# Mutating a nanobody against a Congregibacter DUF4174 protein

The target is a DUF4174 domain-containing protein from an unclassified Congregibacter.

Target sequence: MKKFLFALLSICVAATVSAQNSDLLTDLHELRWEYRILVVNEPEAPQELIVRLQDNAEALNERRLAWFMISGNELRSNYVGPVANELRNNILLRLDPAVNDVILMGLDGGVKARGDEIDLEALYGTIDAMPMRRSELRK

Starting nanobody, numbered sequentially along the chain: QVQLQESGGGLVQPGGSLRLSCAASGSTISIYPVGWYRQAPGKQRELVAAITISGRTIYADSVKGRFTISRDNAKNTVYLQMNSLKPEDTAVYYCTAVDLRTQTDYWGQGTQVTVSS

Computed backbone of the complex, before any changes:
């Protein structure tokens, strides 16, 4: 991995990755080191889930958790920045989630947990055990 | 590490067809999600079609019904069949594979598709 960054340095005098609409989020890997990520694919009751996530916004935001829920052709999120139309398809390509998949990604972009149901208490426990989260709590 | 080589691009008239190939070496293509991206001059690169490890196919709205992605594991190759081509499809087409363990993207060098009357 890495390598993308180092390859740009090695070859890329032409590291002119197009910055057109560079404010748009096109892929979740762009959130590395800023957010932990929860992806929920095709949940059985998406509106009830959104209400639960919204009711827990303070705890989720304090953990820097950005959630993304795919339901049909729709993508919903607590991410407040602008989102490209391609984001949903890029999520599906990278994660290949099954129906009802719940996927937690850490700050490094790695998948840390996967399940078929959201348990917010278990989610908080998983995040709070991560080394970078424990470092944040000592600040 | 997987290496990807695209082929099958060229010049074609509107309404014509092309089949792009993405041949993989160094690893087995079926363990990666594979995407076809395209980039036209002055535009952002966009995902056109993808096939996941489980075989789910994904298409941009602009190509649904005209393009078909497929994977041939025996030939270690992913194809993009492009039918009913339009001038707006003119771009460099890139094949990508994603290593899900590391989230590393592997890219081919690209193949030019030009649709011109």
């Amino acid at each position: 991995m890495k390598k993308f960054l180092f390859a740009l340095l090695s070859i890329c005098v032409a590291a002119t990755v197009s910055a057109q609409n560079s404010d748009l989020l096109t892929d979740l890997h762009e959130l590395r080191w800023e957010y932990r990520i929860l992806v929920v694919n095709e949940p059985e009751a998406p509106q009830e889930l959104i209400v639960r996530l919204q009711d827990n916004a303070e705890a989720l935001n304090e953990r820097r958790l950005a959630w993304f829920m795919i339901s049909g052709n729709e993508l919903r999120s607590n991410y407040v920045g602008p989102v490209a139309n391609e984001l949903r398809n890029n999520i599906l390509l990278r994660l290949d989630p099954a129906v009802n998949d719940v996927i937690l990604m850490g700050l490094d972009g790695g998948v840390k947990a996967r399940g078929d149901e959201i348990d917010l208490e278990a989610l908080y426990g998983t995040i709070d055990a991560m080394p970078m989260r424990r470092s944040e709590l000592r600040k | 590490q997987v290496q990807l080589q695209e082929s099958g691009g060229g010049l074609v008239q509107p309404g014509g067809s092309l089949r792009l190939s993405c041949a993989a070496s160094g690893s087995t293509i079926s363990i990666y999600p594979v995407g076809w991206y395209r980039q036209a001059p002055g535009k952002q690169r966009e995902l056109v079609a993808a096939i996941t490890i489980s075989g789910r196919t994904i298409y941009a709205d602009s190509v649904k019904g005209r393009f078909t992605i497929s994977r041939d594991n025996a030939k270690n190759t992913v194809y993009l069949q492009m039918n009913s081509l339009k001038p707006e499809d003119t771009a460099v087409y890139y094949c990508t594979a994603v290593d899900l363990r590391t989230q590393t993207d592997y890219w081919g060098q690209g193949t030019q598709v030009t649709v011109s009357s």

All structures and effects here are computed, not measured: each complex is predicted, then scored at its interface.

## 1. I53S

I53S makes no appreciable difference to the score, so the starting design remains the incumbent. In the nanobody's CDR2, Ile53 only grazes target Asp96, and serine does likewise. The hydrophobic bulk seems to contribute little.

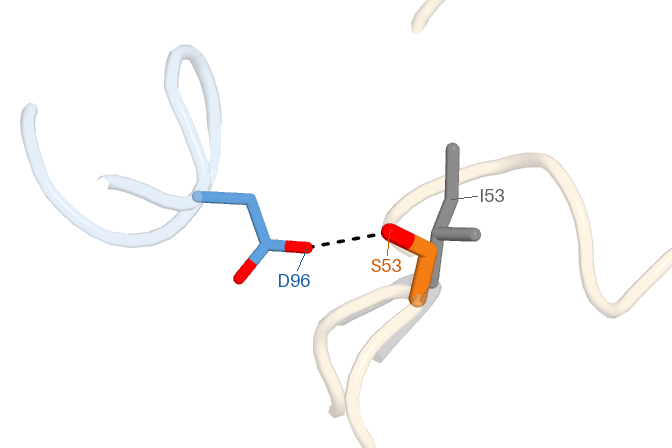
I53S beside target Asp96, with the old side chain gray, the new one orange and target residues blue. In every panel, a dashed line is a polar contact in that particular model; the discussion ignores those that don't recur across predictions.

## 2. G35E+S54T

G35E+S54T is predicted to bind worse and is dropped. In CDR2, Ser54 hydrogen-bonds to target Asp96, while CDR1's Gly35 has no consistent contact. The mutant cannot be placed reliably. Threonine's extra methyl or the charged glutamate could be responsible.

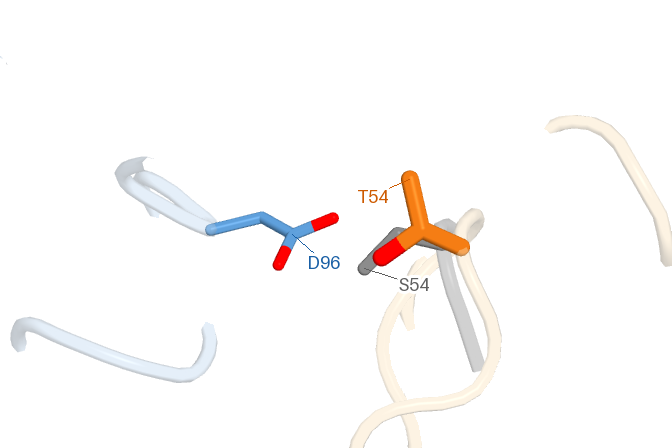
S54T near target Asp96, with the mutant laid onto the incumbent's pose.

## 3. P33F+T102S

P33F+T102S is inferior by the score. Pro33 of CDR1 rests against target Leu93, whereas Thr102 of CDR3 has no regular partner. The mutant's pose is uncertain. A phenyl ring may be too large here, though its effect is not isolated.

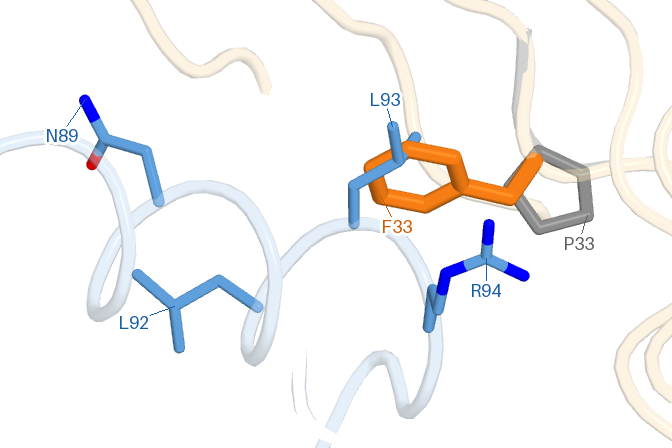
P33F on the incumbent's pose, with target Asn89, Leu92, Leu93 and Arg94.

## 4. I58D

I58D brings a predicted loss. Ile58 in CDR2 nestles against Asn89, Leu92 and Leu93 on a target helix, and with aspartate no dependable pose emerges. A carboxylate is costly to strip of water and probably suits this leucine surface poorly.

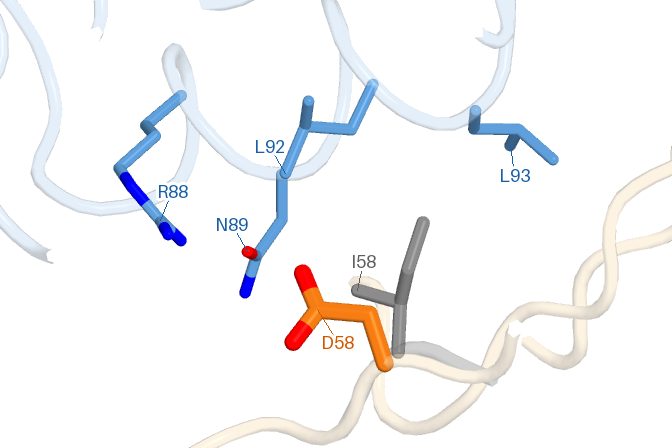
I58D on the incumbent's pose, with target Arg88, Asn89, Leu92 and Leu93.

## 5. S54A

The S54A mutant is predicted to bind worse. Ser54 holds target Asp96 through backbone and side-chain hydrogen bonds, and alanine leaves the binding mode in doubt. Since the mutation removes only a hydroxyl, that group appears to help anchor CDR2.

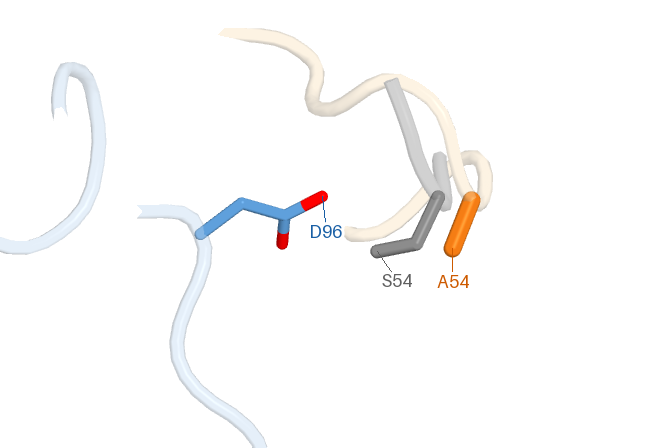
S54A beside target Asp96.

## 6. L100K+R101Y

L100K+R101Y gives a large predicted gain and becomes the incumbent. In CDR3, Leu100 lay against target Arg94, while Lys100 just brushes target Val111. Arg101 had no lasting contact, but Tyr101 forms a backbone-to-backbone hydrogen bond with that valine. The nanobody's unchanged Gln103 also settles against target Gly109 and Val111.

The benefit may come from how the whole loop sits, although neither mutation can be credited alone.

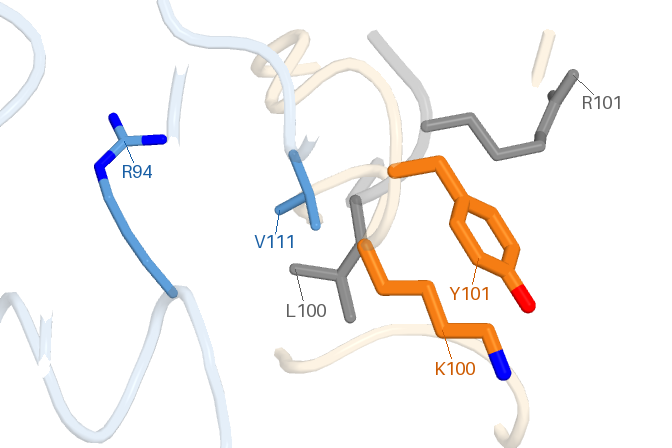
L100K+R101Y with target Arg94 and Val111.

## 7. T102Q+D105Q

T102Q+D105Q is far inferior by the score. Thr102 only skims target Gly109 and Gly110. Its CDR3 neighbor Asp105 makes a salt bridge with target Arg94 and a hydrogen bond with His29, despite lying near the target's acidic Asp27. The mutant has no trustworthy pose. Glutamine cannot supply the bridge's negative charge, a plausible cause, though both mutations may contribute.

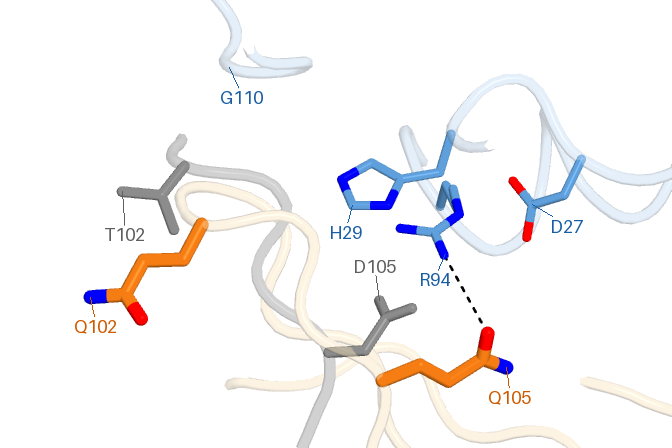
T102Q+D105Q with target Asp27, His29, Arg94 and Gly110.

## 8. Y59H+D105V

With Y59H+D105V, the predicted loss is large. CDR2 position 59 grazes target Asn89 as either tyrosine or histidine. Val105, however, gives up the bonds to target Arg94 and His29, retaining only a faint touch on the arginine. The nanobody's Gln103 also leaves target Val111.

Both mutants lacking Asp105 fare much worse, which points to its charge, although each carries a second mutation.

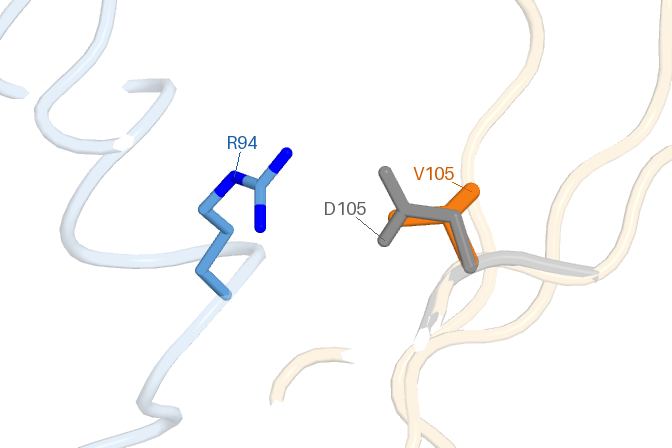
D105V beside target Arg94, with the incumbent laid onto the mutant's pose.

## 9. I31N

I31N is superior by the score and is carried forward. Neither isoleucine nor asparagine at this CDR1 position touches the target consistently, so the contacts do not explain the result.

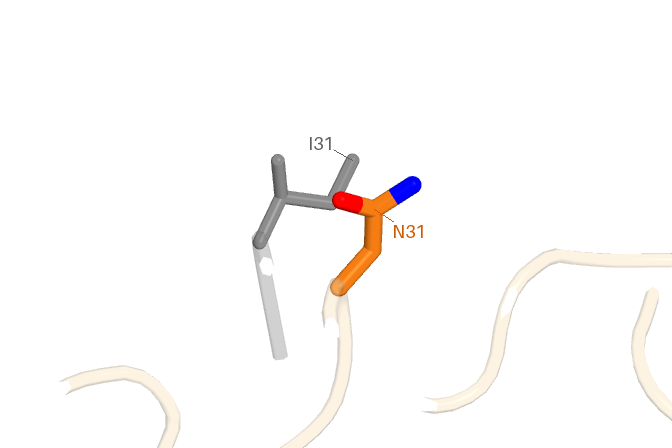
I31N, with no target residue close enough to be drawn.

## 10. Y101R+T102S

Y101R+T102S is predicted to bind much worse. Restoring Arg101 loses the backbone bond to target Val111, and Ser102 lacks threonine's light contact with target Asp108, Gly109 and Gly110. The nanobody's Gln103 loses its hydrogen bonds to target Arg94 and its contact with Gly109.

A new backbone bond from the nanobody's Tyr59 to target Asn89 does not compensate. Together, the mutations seem to unseat CDR3.

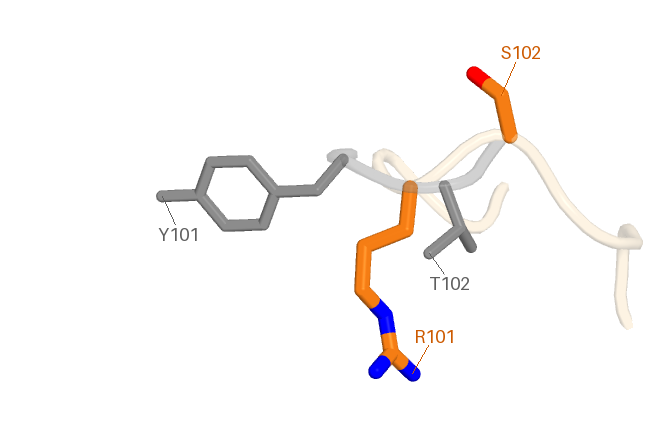
Y101R+T102S, with the incumbent laid onto the mutant's pose and no target residue near enough to draw.

## 11. P33G+V98I

A predicted gain makes P33G+V98I the new incumbent. Gly33 retains little of proline's contact with target Leu93. In CDR3, Val98 scarcely reached target Arg94, while the larger Ile98 presses against both Leu93 and Arg94. Framework residues Tyr37 and Leu47 now engage target Asn90, the tyrosine through a hydrogen bond.

There are apparent costs: the nanobody's Gln103 loses a backbone bond to target Arg94, and its Lys100 approaches the similarly charged target Arg114. Shrinking one side chain while enlarging another may improve the fit around target Leu93, but their shares are unknown.

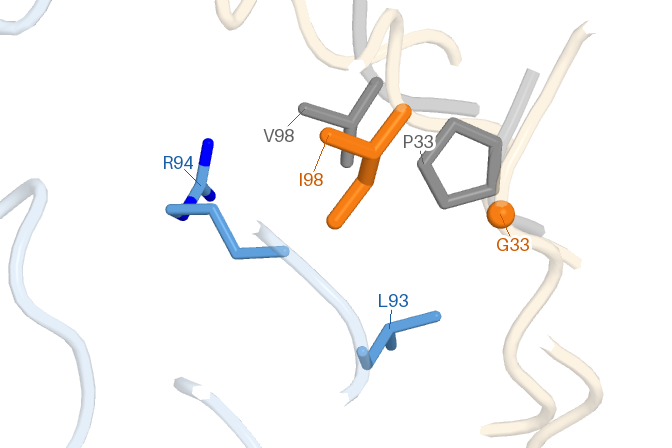
P33G+V98I with target Leu93 and Arg94.

## 12. I58G

I58G is inferior by the score. Isoleucine's packing against target Asn89, Leu92 and Leu93 dwindles to a slight touch on Leu93, and the nanobody shifts. Framework Tyr37 and Leu47 lose target Asn90, and Leu47 also loses Asn89.

Nanobody Thr52 reaches target Leu93 and Gln103 regains its backbone bond to target Arg94, but these do not offset the loss. Hydrophobic bulk at position 58 probably steadies the wider interface.

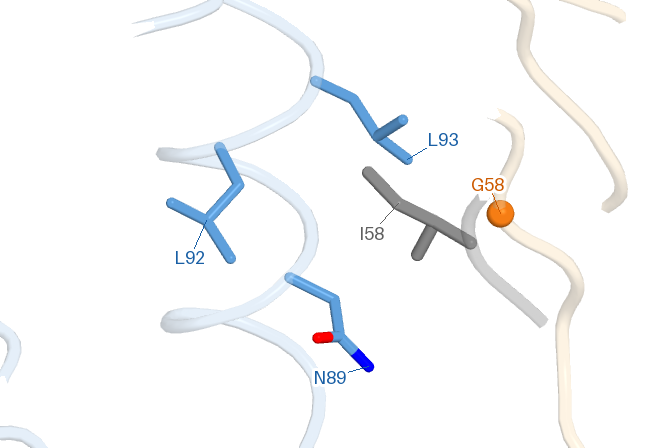
I58G with target Asn89, Leu92 and Leu93.

## 13. I53S+R56I

I53S+R56I scores about level with the incumbent, which stays. In CDR2, Ile56 forfeits arginine's salt bridge to target Asp96 and its hydrogen bond to the Pro97 backbone. Meanwhile, Ser53 hydrogen-bonds to that aspartate, and the nanobody's Lys100 forms a salt bridge with it, moving away from target Arg114. This could be compensation, or Arg56 may simply matter little.

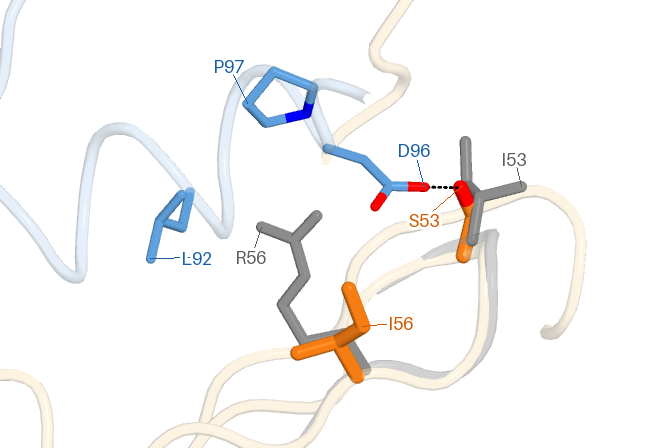
I53S+R56I with target Leu92, Asp96 and Pro97.

## 14. I53S

On the current incumbent, I53S alone gives no clear predicted change and is not kept. Ser53 and Lys100 again bond to target Asp96, while the nanobody's Gln103 loses its backbone bond to target His29 and its contact with Gly109. Extra partners for an already well-bonded aspartate may add little.

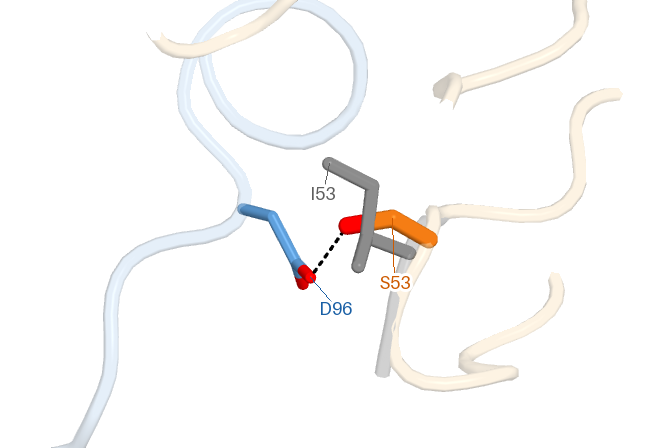
I53S beside target Asp96.

## 15. I58M+K100R

I58M+K100R is predicted to bind about as well as the incumbent and is set aside. Methionine covers target Asn89, Leu92 and Leu93 just as isoleucine does, consistent with a need for nonpolar bulk. Arg100 keeps a positive charge near target Arg114 but lacks lysine's packing there. Framework contacts with target Asn90 and Gln103's contact with target Val111 disappear without evident penalty.

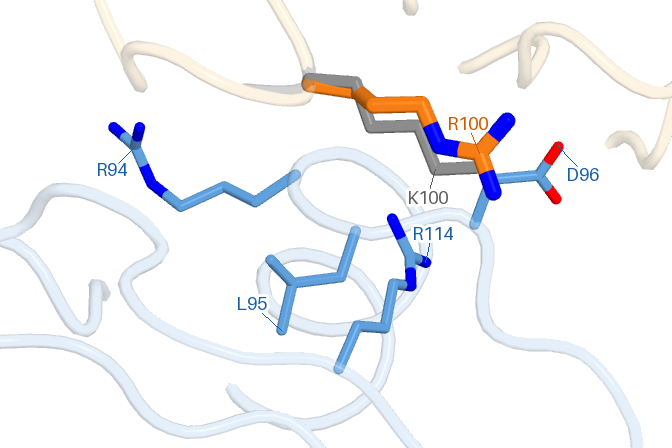
K100R with target Arg94, Leu95, Asp96 and Arg114.

## 16. I53H+Y101L

The score is essentially unchanged by I53H+Y101L, and the incumbent stands. His53 grazes target Asp96 as isoleucine does. Tyr101 by now only brushes target Val111 and Arg114, and Leu101 makes no persistent contact. The aromatic ring therefore seems dispensable in this background.

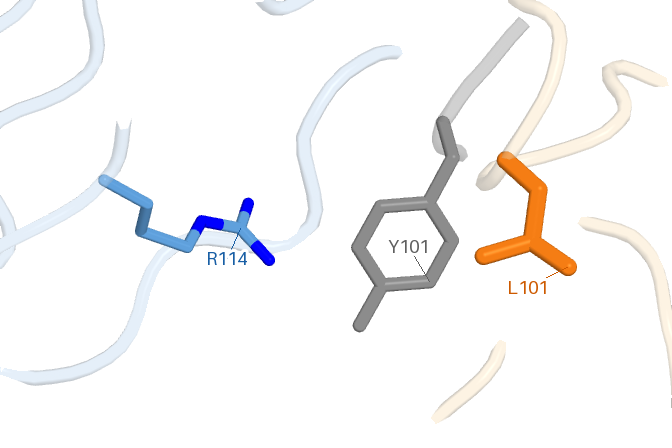
Y101L near target Arg114.

## 17. R56I

R56I alone yields neither a predicted gain nor a loss, and is not adopted. The bonds to target Asp96 and Pro97 again give way to a glancing contact with Asp96, this time without Ser53 to compensate. Arginine's bonds may barely repay the cost of immobilizing and desolvating its long side chain.

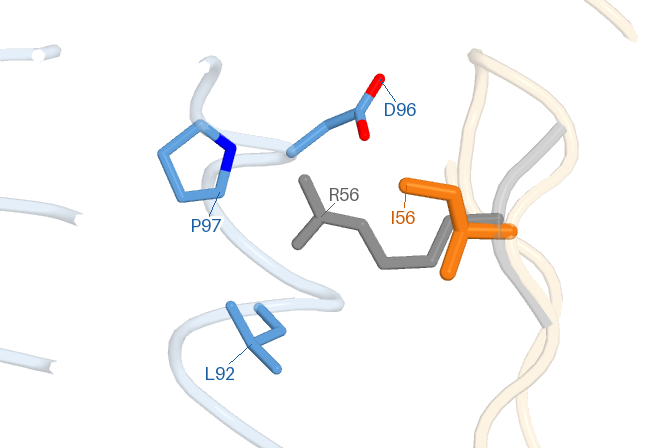
R56I with target Leu92, Asp96 and Pro97.

## 18. I58D+K100V

I58D+K100V produces a large predicted loss. Asp58 finds a salt bridge with target Arg88 and still touches Asn89, but abandons Leu92 and Leu93. Val100 removes the charge near target Arg114, along with the packing there, and only skims target Leu93, Arg94 and Val111.

Elsewhere, nanobody Gln44 and Arg56 pick up target Ser22 and Leu92, respectively, while Gln103 loses target Val111. Since I58D was also unfavorable alone, the lost leucine packing is a likely contributor, though K100V may add to it.

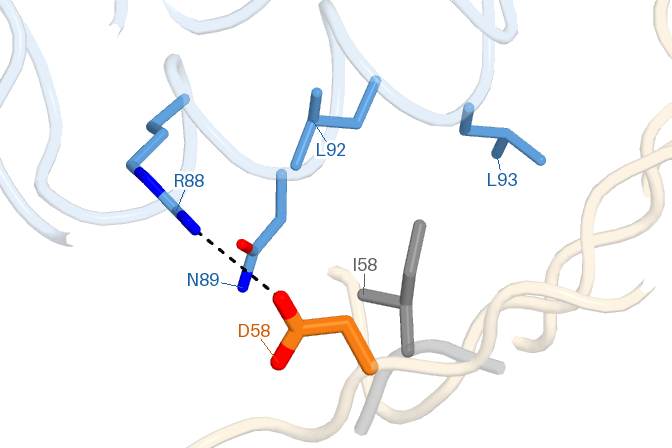
I58D with target Arg88, Asn89, Leu92 and Leu93.

## The resulting design

The best design is mutant 11, carrying I31N+P33G+V98I+L100K+R101Y. It is predicted to bind far better than the start, with a confidently modelled interface.

Final sequence: QVQLQESGGGLVQPGGSLRLSCAASGSTISNYGVGWYRQAPGKQRELVAAITISGRTIYADSVKGRFTISRDNAKNTVYLQMNSLKPEDTAVYYCTAIDKYTQTDYWGQGTQVTVSS

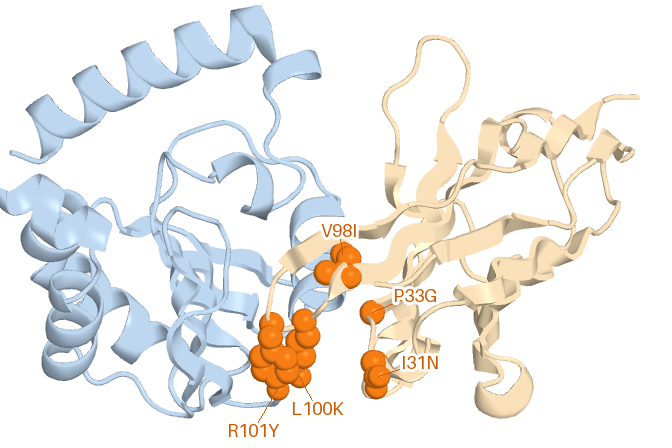
The final complex, with the target pale blue, the nanobody pale orange and side chains that differ from the start as orange spheres.

## What this target wants

The predictions favor nonpolar coverage of the target helix around Leu93, supplied by the nanobody's Tyr37, Leu47, Ala50, Ile58 and Ile98. Position 58 needs a substantial hydrophobic side chain: isoleucine or methionine serves, while glycine and aspartate score worse. A small residue at 33 paired with isoleucine at 98 is favored.

Two polar sites flank this patch. At target Asp96, the models favor keeping the hydroxyl of Ser54, with Thr52 bonding alongside it. At target Arg94, they favor an acidic Asp105, supported by Gln103. The Lys100 and Tyr101 pair is preferred to the original residues, apparently for how it seats CDR3, although mutants with Arg100 or Leu101 score similarly. Asn31 is favored for reasons the contacts do not reveal, and positions 53 and 56 tolerate the substitutions tried.

The predictions argue against removing the Ser54 hydroxyl, neutralizing Asp105, or trading leucine packing for a salt bridge. Phe33, Glu35, Thr54 and changes to Thr102 warrant caution, as they appear only in unfavorable double mutants.